The target was a TsaA-like domain-containing protein from Hyphomicrobiales, possibly just one domain of it. Its site was a patch of strands bordered by loops and a helix, and the binder was a minibinder of 65 residues. Nothing here was tested at the bench: the structures and outcomes alike were model predictions.

The target had this sequence: MAMTEGPGPREGEIAIDLPASFDAGIYFVGRIHTPFASRADCPRSGSDSDAICTVEVFERYAAALRGIEAASHLHVLYWMHLSPRTVLVQRPRHRPELRGAFALRSPVRPNPIALSLCPLLAVDGRILTVRGLGCVDGTALLDIKPHHRDRAAP

The binder started out as: SVMEEYEKFVNLMFKGKLTPKQKKEFVSFLKENSGRLKLPPARIKEIESALNKEEAEEVKKAYLQ

The target's strands offered hydrophobic Ile52, Leu121 and Ala122 among polar Thr54, Asp124, Thr129 and Arg131, with Glu69, Ser72 and Leu120 alongside. The binder met them with its first helix, a loop from Arg36 to Pro40, and the start of its third helix. Each mutant was made from the best design so far, the parent, and compared with it.

Modelling leucine in place of Glu7, in the binder's first helix, suggested poorer binding. Glutamate had rested on the target's Ile52 and Thr129 and hydrogen-bonded to Thr54. Leucine kept the packing but could not form the bond. Elsewhere, the binder's Phe14 lost touch with Ile52 and Leu121, and its Arg43 lost a hydrogen bond to Ser72. The cost may have lain in that wider loosening.

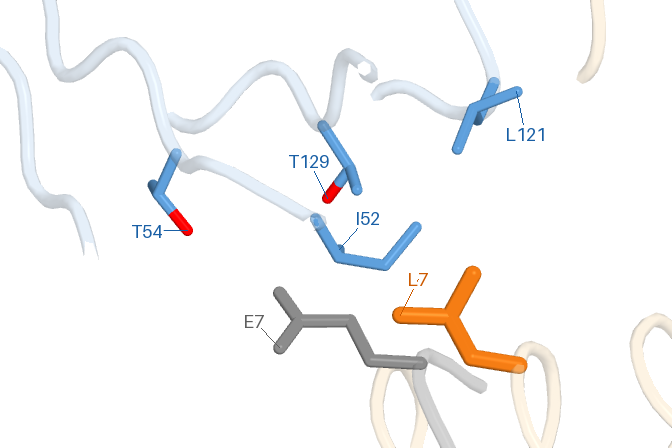
Leucine in place of Glu7 near the target's Ile52, Thr54 and Thr129, with the old side chain gray, the new one orange and target residues blue. Each close-up shows one of several predicted models, with close polar atoms joined by dashes; the description keeps to bonds found in a majority of the models.

For this binder, leucine in place of Pro40 was predicted to hinder binding severely. Proline, at the end of the loop, had lain against the target's Leu120, and the mutant could not be placed reliably on the target. Both residues are hydrophobic, so what went missing was perhaps proline's compact shape or its restraint on the backbone.

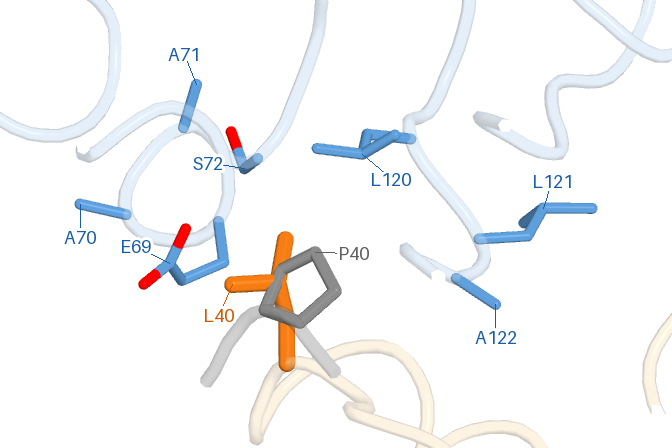
Leucine in place of Pro40, near the target's Leu120, Leu121 and Ala122.

With methionine in place of Arg36, the binder was expected to associate less readily than the parent. This loop arginine had formed a salt bridge with the target's Asp124. No trustworthy pose emerged for the mutant, but methionine offers length without charge, so losing the bridge was a plausible cause.

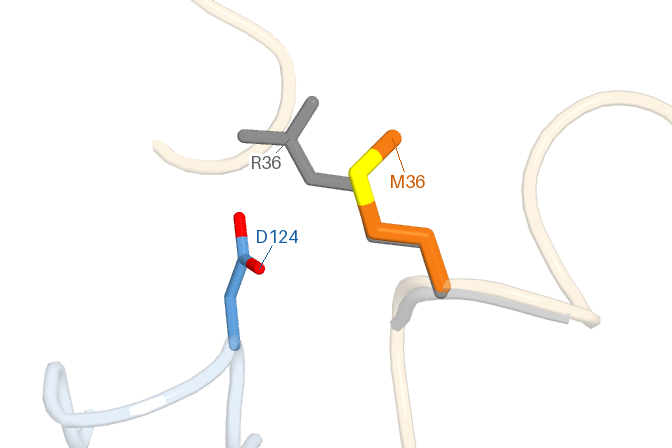
Methionine in place of Arg36, beside the target's Asp124.

Relative to the parent, a mutant with tryptophan in place of Glu7 and tyrosine in place of Arg36 was predicted to bind far worse. Bulky rings replaced the partners of the target's Thr54 and Asp124, and the binding geometry became uncertain. Crowding or the lost salt bridge might have been responsible, but the two swaps could not be separated.

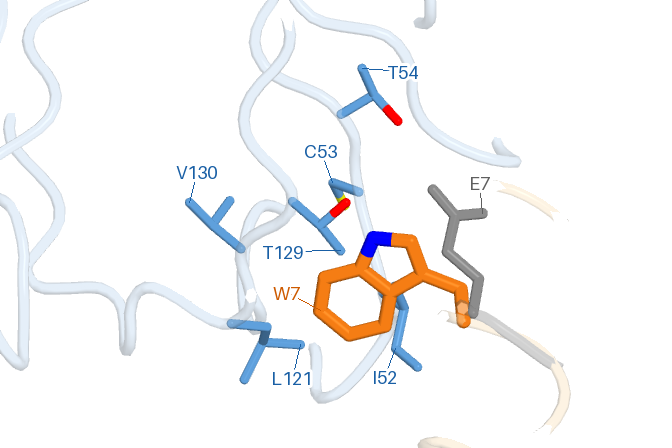
Tryptophan in place of Glu7, laid onto the parent's pose near the target's Ile52, Thr54 and Thr129.

In terms of predicted binding, lysine in place of Arg43 made the binder far inferior to the parent. From the third helix, arginine had hydrogen-bonded to the target's backbone at Ser72 and Leu120 and leaned on Leu120 and Leu121. Lysine preserved the charge, yet gave no dependable pose. Positive charge alone was apparently not what this position supplied.

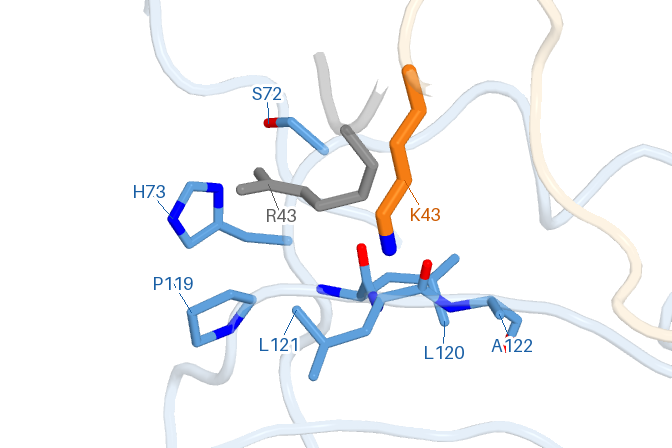
Lysine in place of Arg43, laid onto the parent's pose near the target's Ser72, Leu120 and Leu121.

Modelling isoleucine in place of Leu37 suggested better binding. Leucine had sat against the target's Ala122, whereas isoleucine only grazed Ala122 and Val123. The binder's Pro40 gained contact with Glu69, while its Met3 let go of Val123 and Ile127. These contacts did not explain the gain, though a side chain branched close to the backbone may have suited the loop's shape. This mutant became the parent.

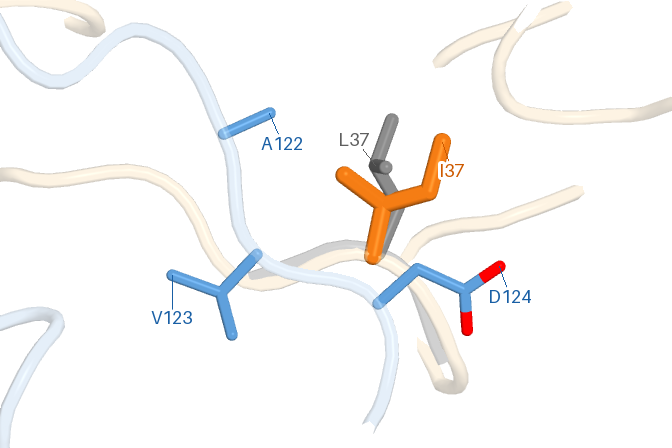
Isoleucine in place of Leu37, near the target's Ala122, Val123 and Asp124.

For this binder, glutamate in place of Asn11 together with arginine in place of Lys38 was computed to be roughly neutral. Position 11, in the first helix, touched the target's Ile52 either way. In the loop, arginine kept lysine's contact with Glu69 and its backbone hydrogen bond to Val123, adding a salt bridge to the former and packing on the latter. The extra contacts brought no net benefit, and the parent stayed.

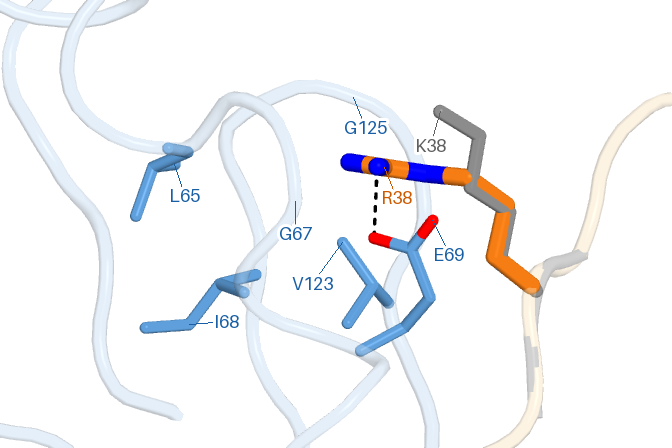
Arginine in place of Lys38, near the target's Glu69 and Val123.

With leucine in place of Lys38, the binder was expected to associate far less readily. Leucine still touched the target's Glu69, and the backbone bond to Val123 survived, so the contacts hardly changed. Since arginine had been tolerated here, the likely inference was that a long, positive side chain suited the acidic Glu69 better than a hydrocarbon did.

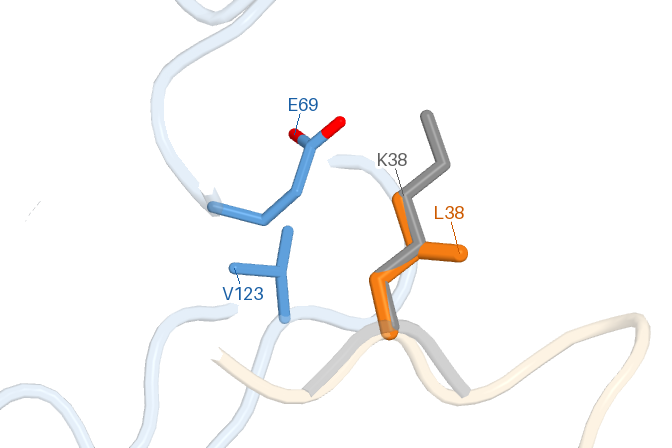
Leucine in place of Lys38, near the target's Glu69 and Val123.

Relative to the parent, a mutant with phenylalanine in place of Tyr6 and lysine in place of Ser49 was predicted to bind better. Tyrosine, in the first helix, had covered the target's Leu121 and Ala122 and hydrogen-bonded to the backbone of Leu121. Phenylalanine gave up that bond, kept the packing and also reached Thr129. Position 49, in the third helix, had no lasting target contact before or after. A plain ring may have suited this largely hydrophobic patch, but neither swap was tested alone. Both were carried forward.

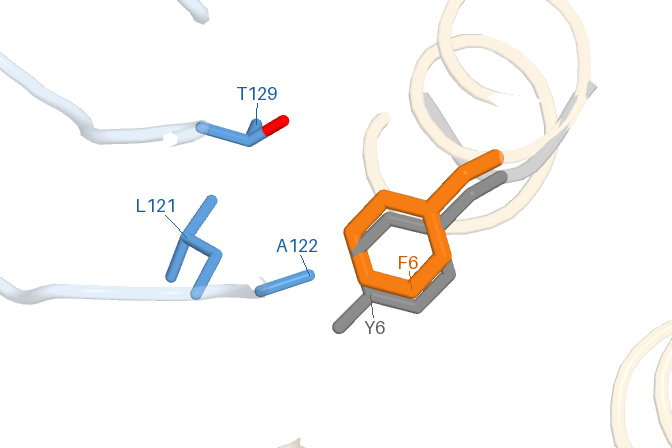
Phenylalanine in place of Tyr6, near the target's Leu121, Ala122 and Thr129.

In terms of predicted binding, arginine in place of Pro41 with glycine in place of Ala42 left the binder far inferior to the parent. At the start of the third helix, proline had brushed the target's Glu69 and Ala70, and alanine had rested on Ser72. Neither replacement held a steady contact. The binder's Lys38 gained a salt bridge to Glu69 and Met3 regained Ile127, but that did not compensate. Removing a proline and adding a glycine may have made this end of the helix too flexible.

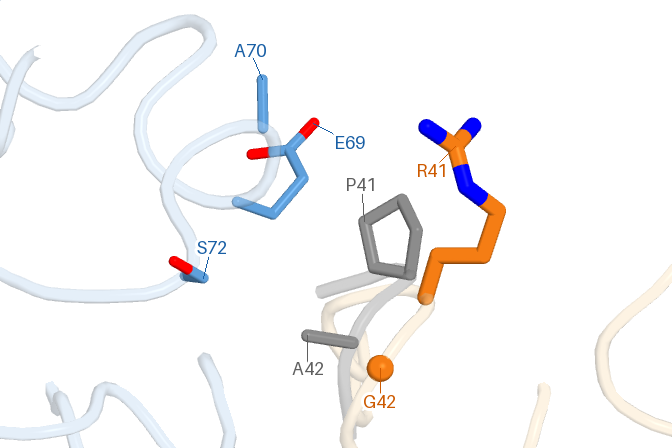
Arginine in place of Pro41 and glycine in place of Ala42, near the target's Glu69, Ala70 and Ser72.

Modelling arginine in place of Leu39 with isoleucine in place of Arg43 suggested much poorer binding. The loop leucine had packed against the target's Ala122, and arginine found no stable partner. Isoleucine at 43 retained only Leu121, without the backbone hydrogen bonds. Meanwhile the binder's Pro40 picked up Leu121 and Ala122, and Lys38 bridged to Glu69. Putting a charge at a hydrophobic contact could have been costly, though the blame could not be assigned to either swap.

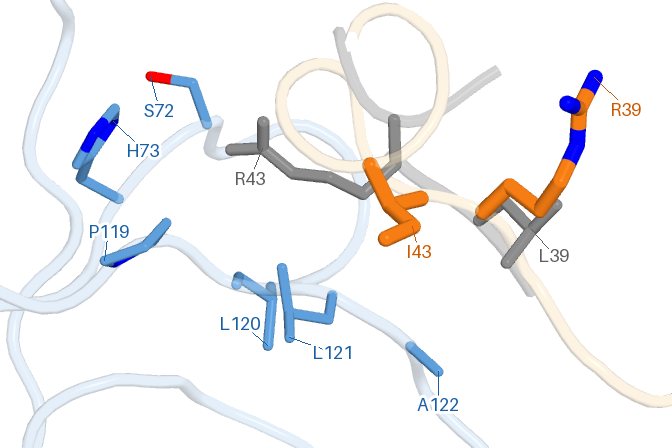
Arginine in place of Leu39 and isoleucine in place of Arg43, near the target's Ser72, Leu120, Leu121 and Ala122.

For this binder, arginines in place of both Glu7 and Pro40 were predicted to hinder binding badly. The old residues had touched the target's Ile52, Thr54 and Leu120, and the mutant had no convincing position on the target. Losing the proline was a reasonable suspect, given the earlier leucine, but position 7 may also have contributed.

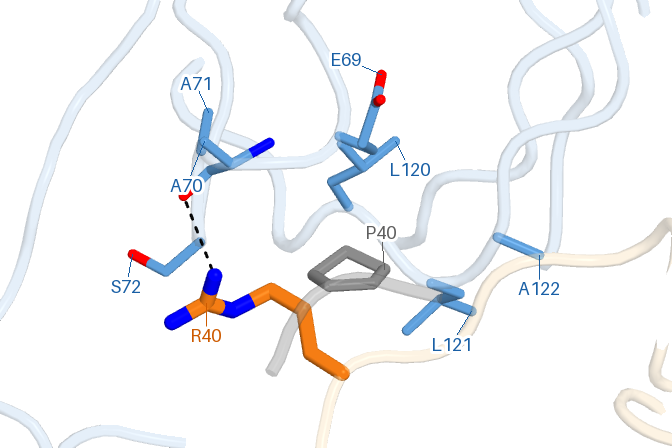
Arginine in place of Pro40, near the target's Glu69, Leu120 and Leu121.

With lysine in place of Glu7, the binder was expected to associate more readily than the parent. Lysine stayed against the target's Ile52 and dropped the hydrogen bond to Thr54, so that bond was evidently dispensable. The contacts did not account for the improvement. Perhaps a flexible chain with a polar tip could cover Ile52 and still reach water, as leucine could not, while shedding the negative charge also helped. The lysine was kept.

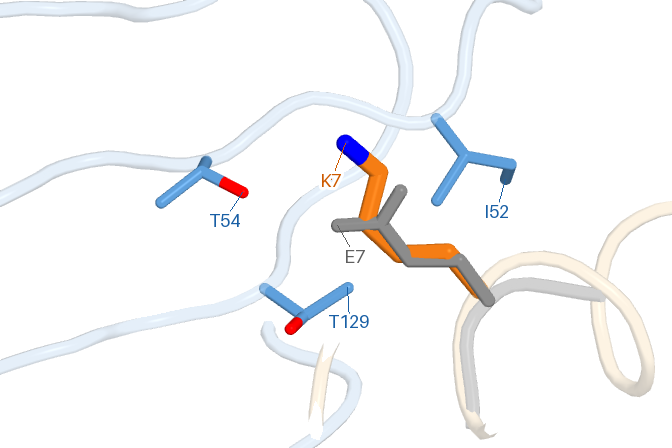
Lysine in place of Glu7, near the target's Ile52, Thr54 and Thr129.

Relative to that parent, a mutant with isoleucine in place of Asn11 and phenylalanine in place of Arg43 was predicted to bind better. Asparagine had only skimmed the target's Ile52, whereas isoleucine packed against it. Phenylalanine surrendered arginine's hydrogen bonds and its contact with Leu120 but stayed on Leu121, which the binder's Pro40 now touched too. Better hydrophobic coverage may have outweighed the lost bonds, although the credit could not be divided. Both swaps were retained.

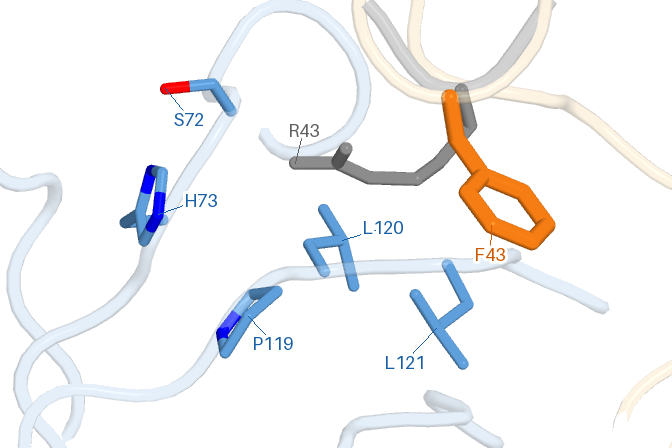
Phenylalanine in place of Arg43, near the target's Ser72, Leu120 and Leu121.

In terms of predicted binding, tryptophan in place of Phe6 made the binder inferior to the parent. It touched the same target residues, Leu121, Ala122 and Thr129, and added a hydrogen bond to Thr129, while the binder's Lys7 gained one to Thr54. The contacts alone would have suggested a gain. Possibly the larger ring fitted less comfortably.

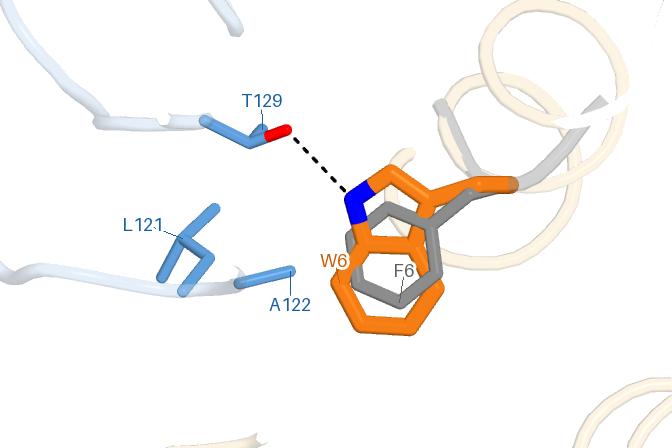
Tryptophan in place of Phe6, near the target's Leu121, Ala122 and Thr129.

Modelling glutamine in place of Lys7 suggested essentially unchanged binding. Glutamine kept the target's Ile52, added packing on Thr129 and hydrogen-bonded to both Thr54 and Thr129, while the binder's Met3 regained Ala122. Those bonds may merely have replaced bonds to water, and a positive charge seemed unnecessary here. The parent kept its lysine.

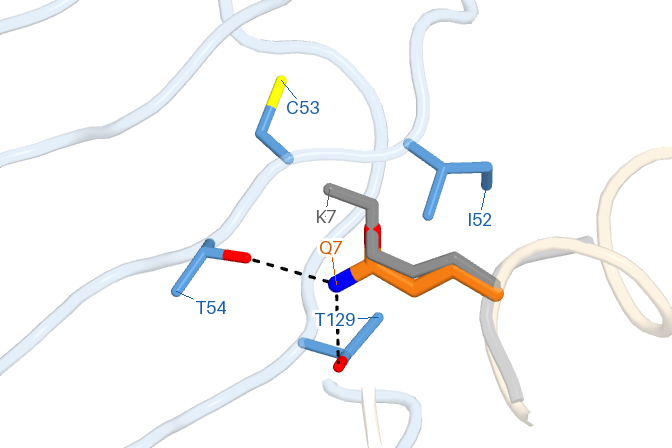
Glutamine in place of Lys7, near the target's Ile52, Thr54 and Thr129.

For this binder, asparagine in place of Phe43 was computed to be about neutral. Asparagine still touched the target's Leu121 and added a hydrogen bond to its backbone, and the binder's Met3 picked up Ala122 and Ile127. An aromatic ring was therefore apparently not required, with the new contacts perhaps making up for it. Phenylalanine stayed.

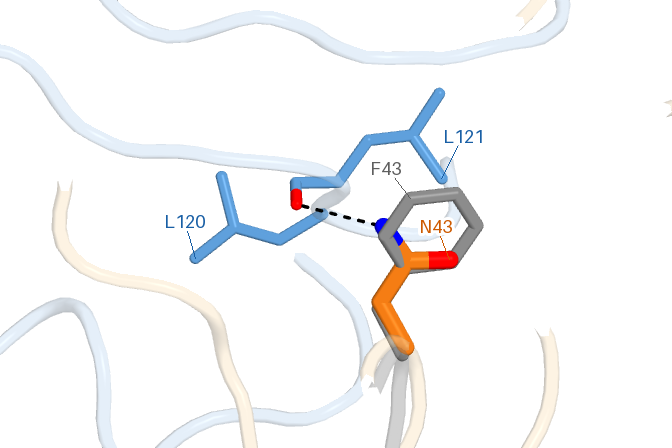
Asparagine in place of Phe43, near the target's Leu120 and Leu121.

The best design overall thus carried Phe6, Lys7, Ile11, Ile37, Phe43 and Lys49. It was predicted to bind far better than the starting design, with a confidently modelled interface.

Its sequence was: SVMEEFKKFVILMFKGKLTPKQKKEFVSFLKENSGRIKLPPAFIKEIEKALNKEEAEEVKKAYLQ

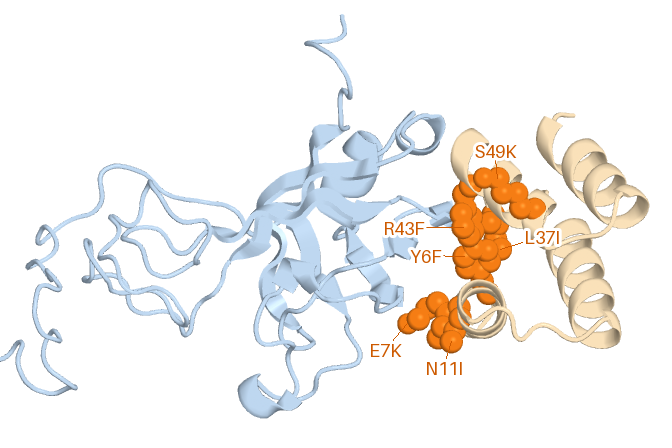
The final complex, with the target pale blue, the binder pale orange and the side chains that differ from the start as orange spheres.

So what did this target want? The predictions favored hydrophobic cover for its Ile52, Leu121 and Ala122, supplied by the binder's Phe6, Val10, Ile11, Phe14, Leu39 and Phe43. At binder position 6 they preferred phenylalanine to tryptophan. At 7 they favored a flexible, polar-tipped lysine or glutamine, with glutamate and leucine faring less well. Position 43 accepted phenylalanine or asparagine against Leu121, although lysine had been a poor substitute for the original arginine.

In the loop, the predictions favored arginine at 36 for the target's Asp124, isoleucine at 37, a positive residue at 38 beside Glu69 with its backbone bonded to Val123, and proline at 40 against Leu120. They argued against removing those charges or that proline and, from paired swaps only, against disturbing Leu39, Pro41 and Ala42. Extra hydrogen bonds and salt bridges were, by themselves, no reliable sign of better predicted binding.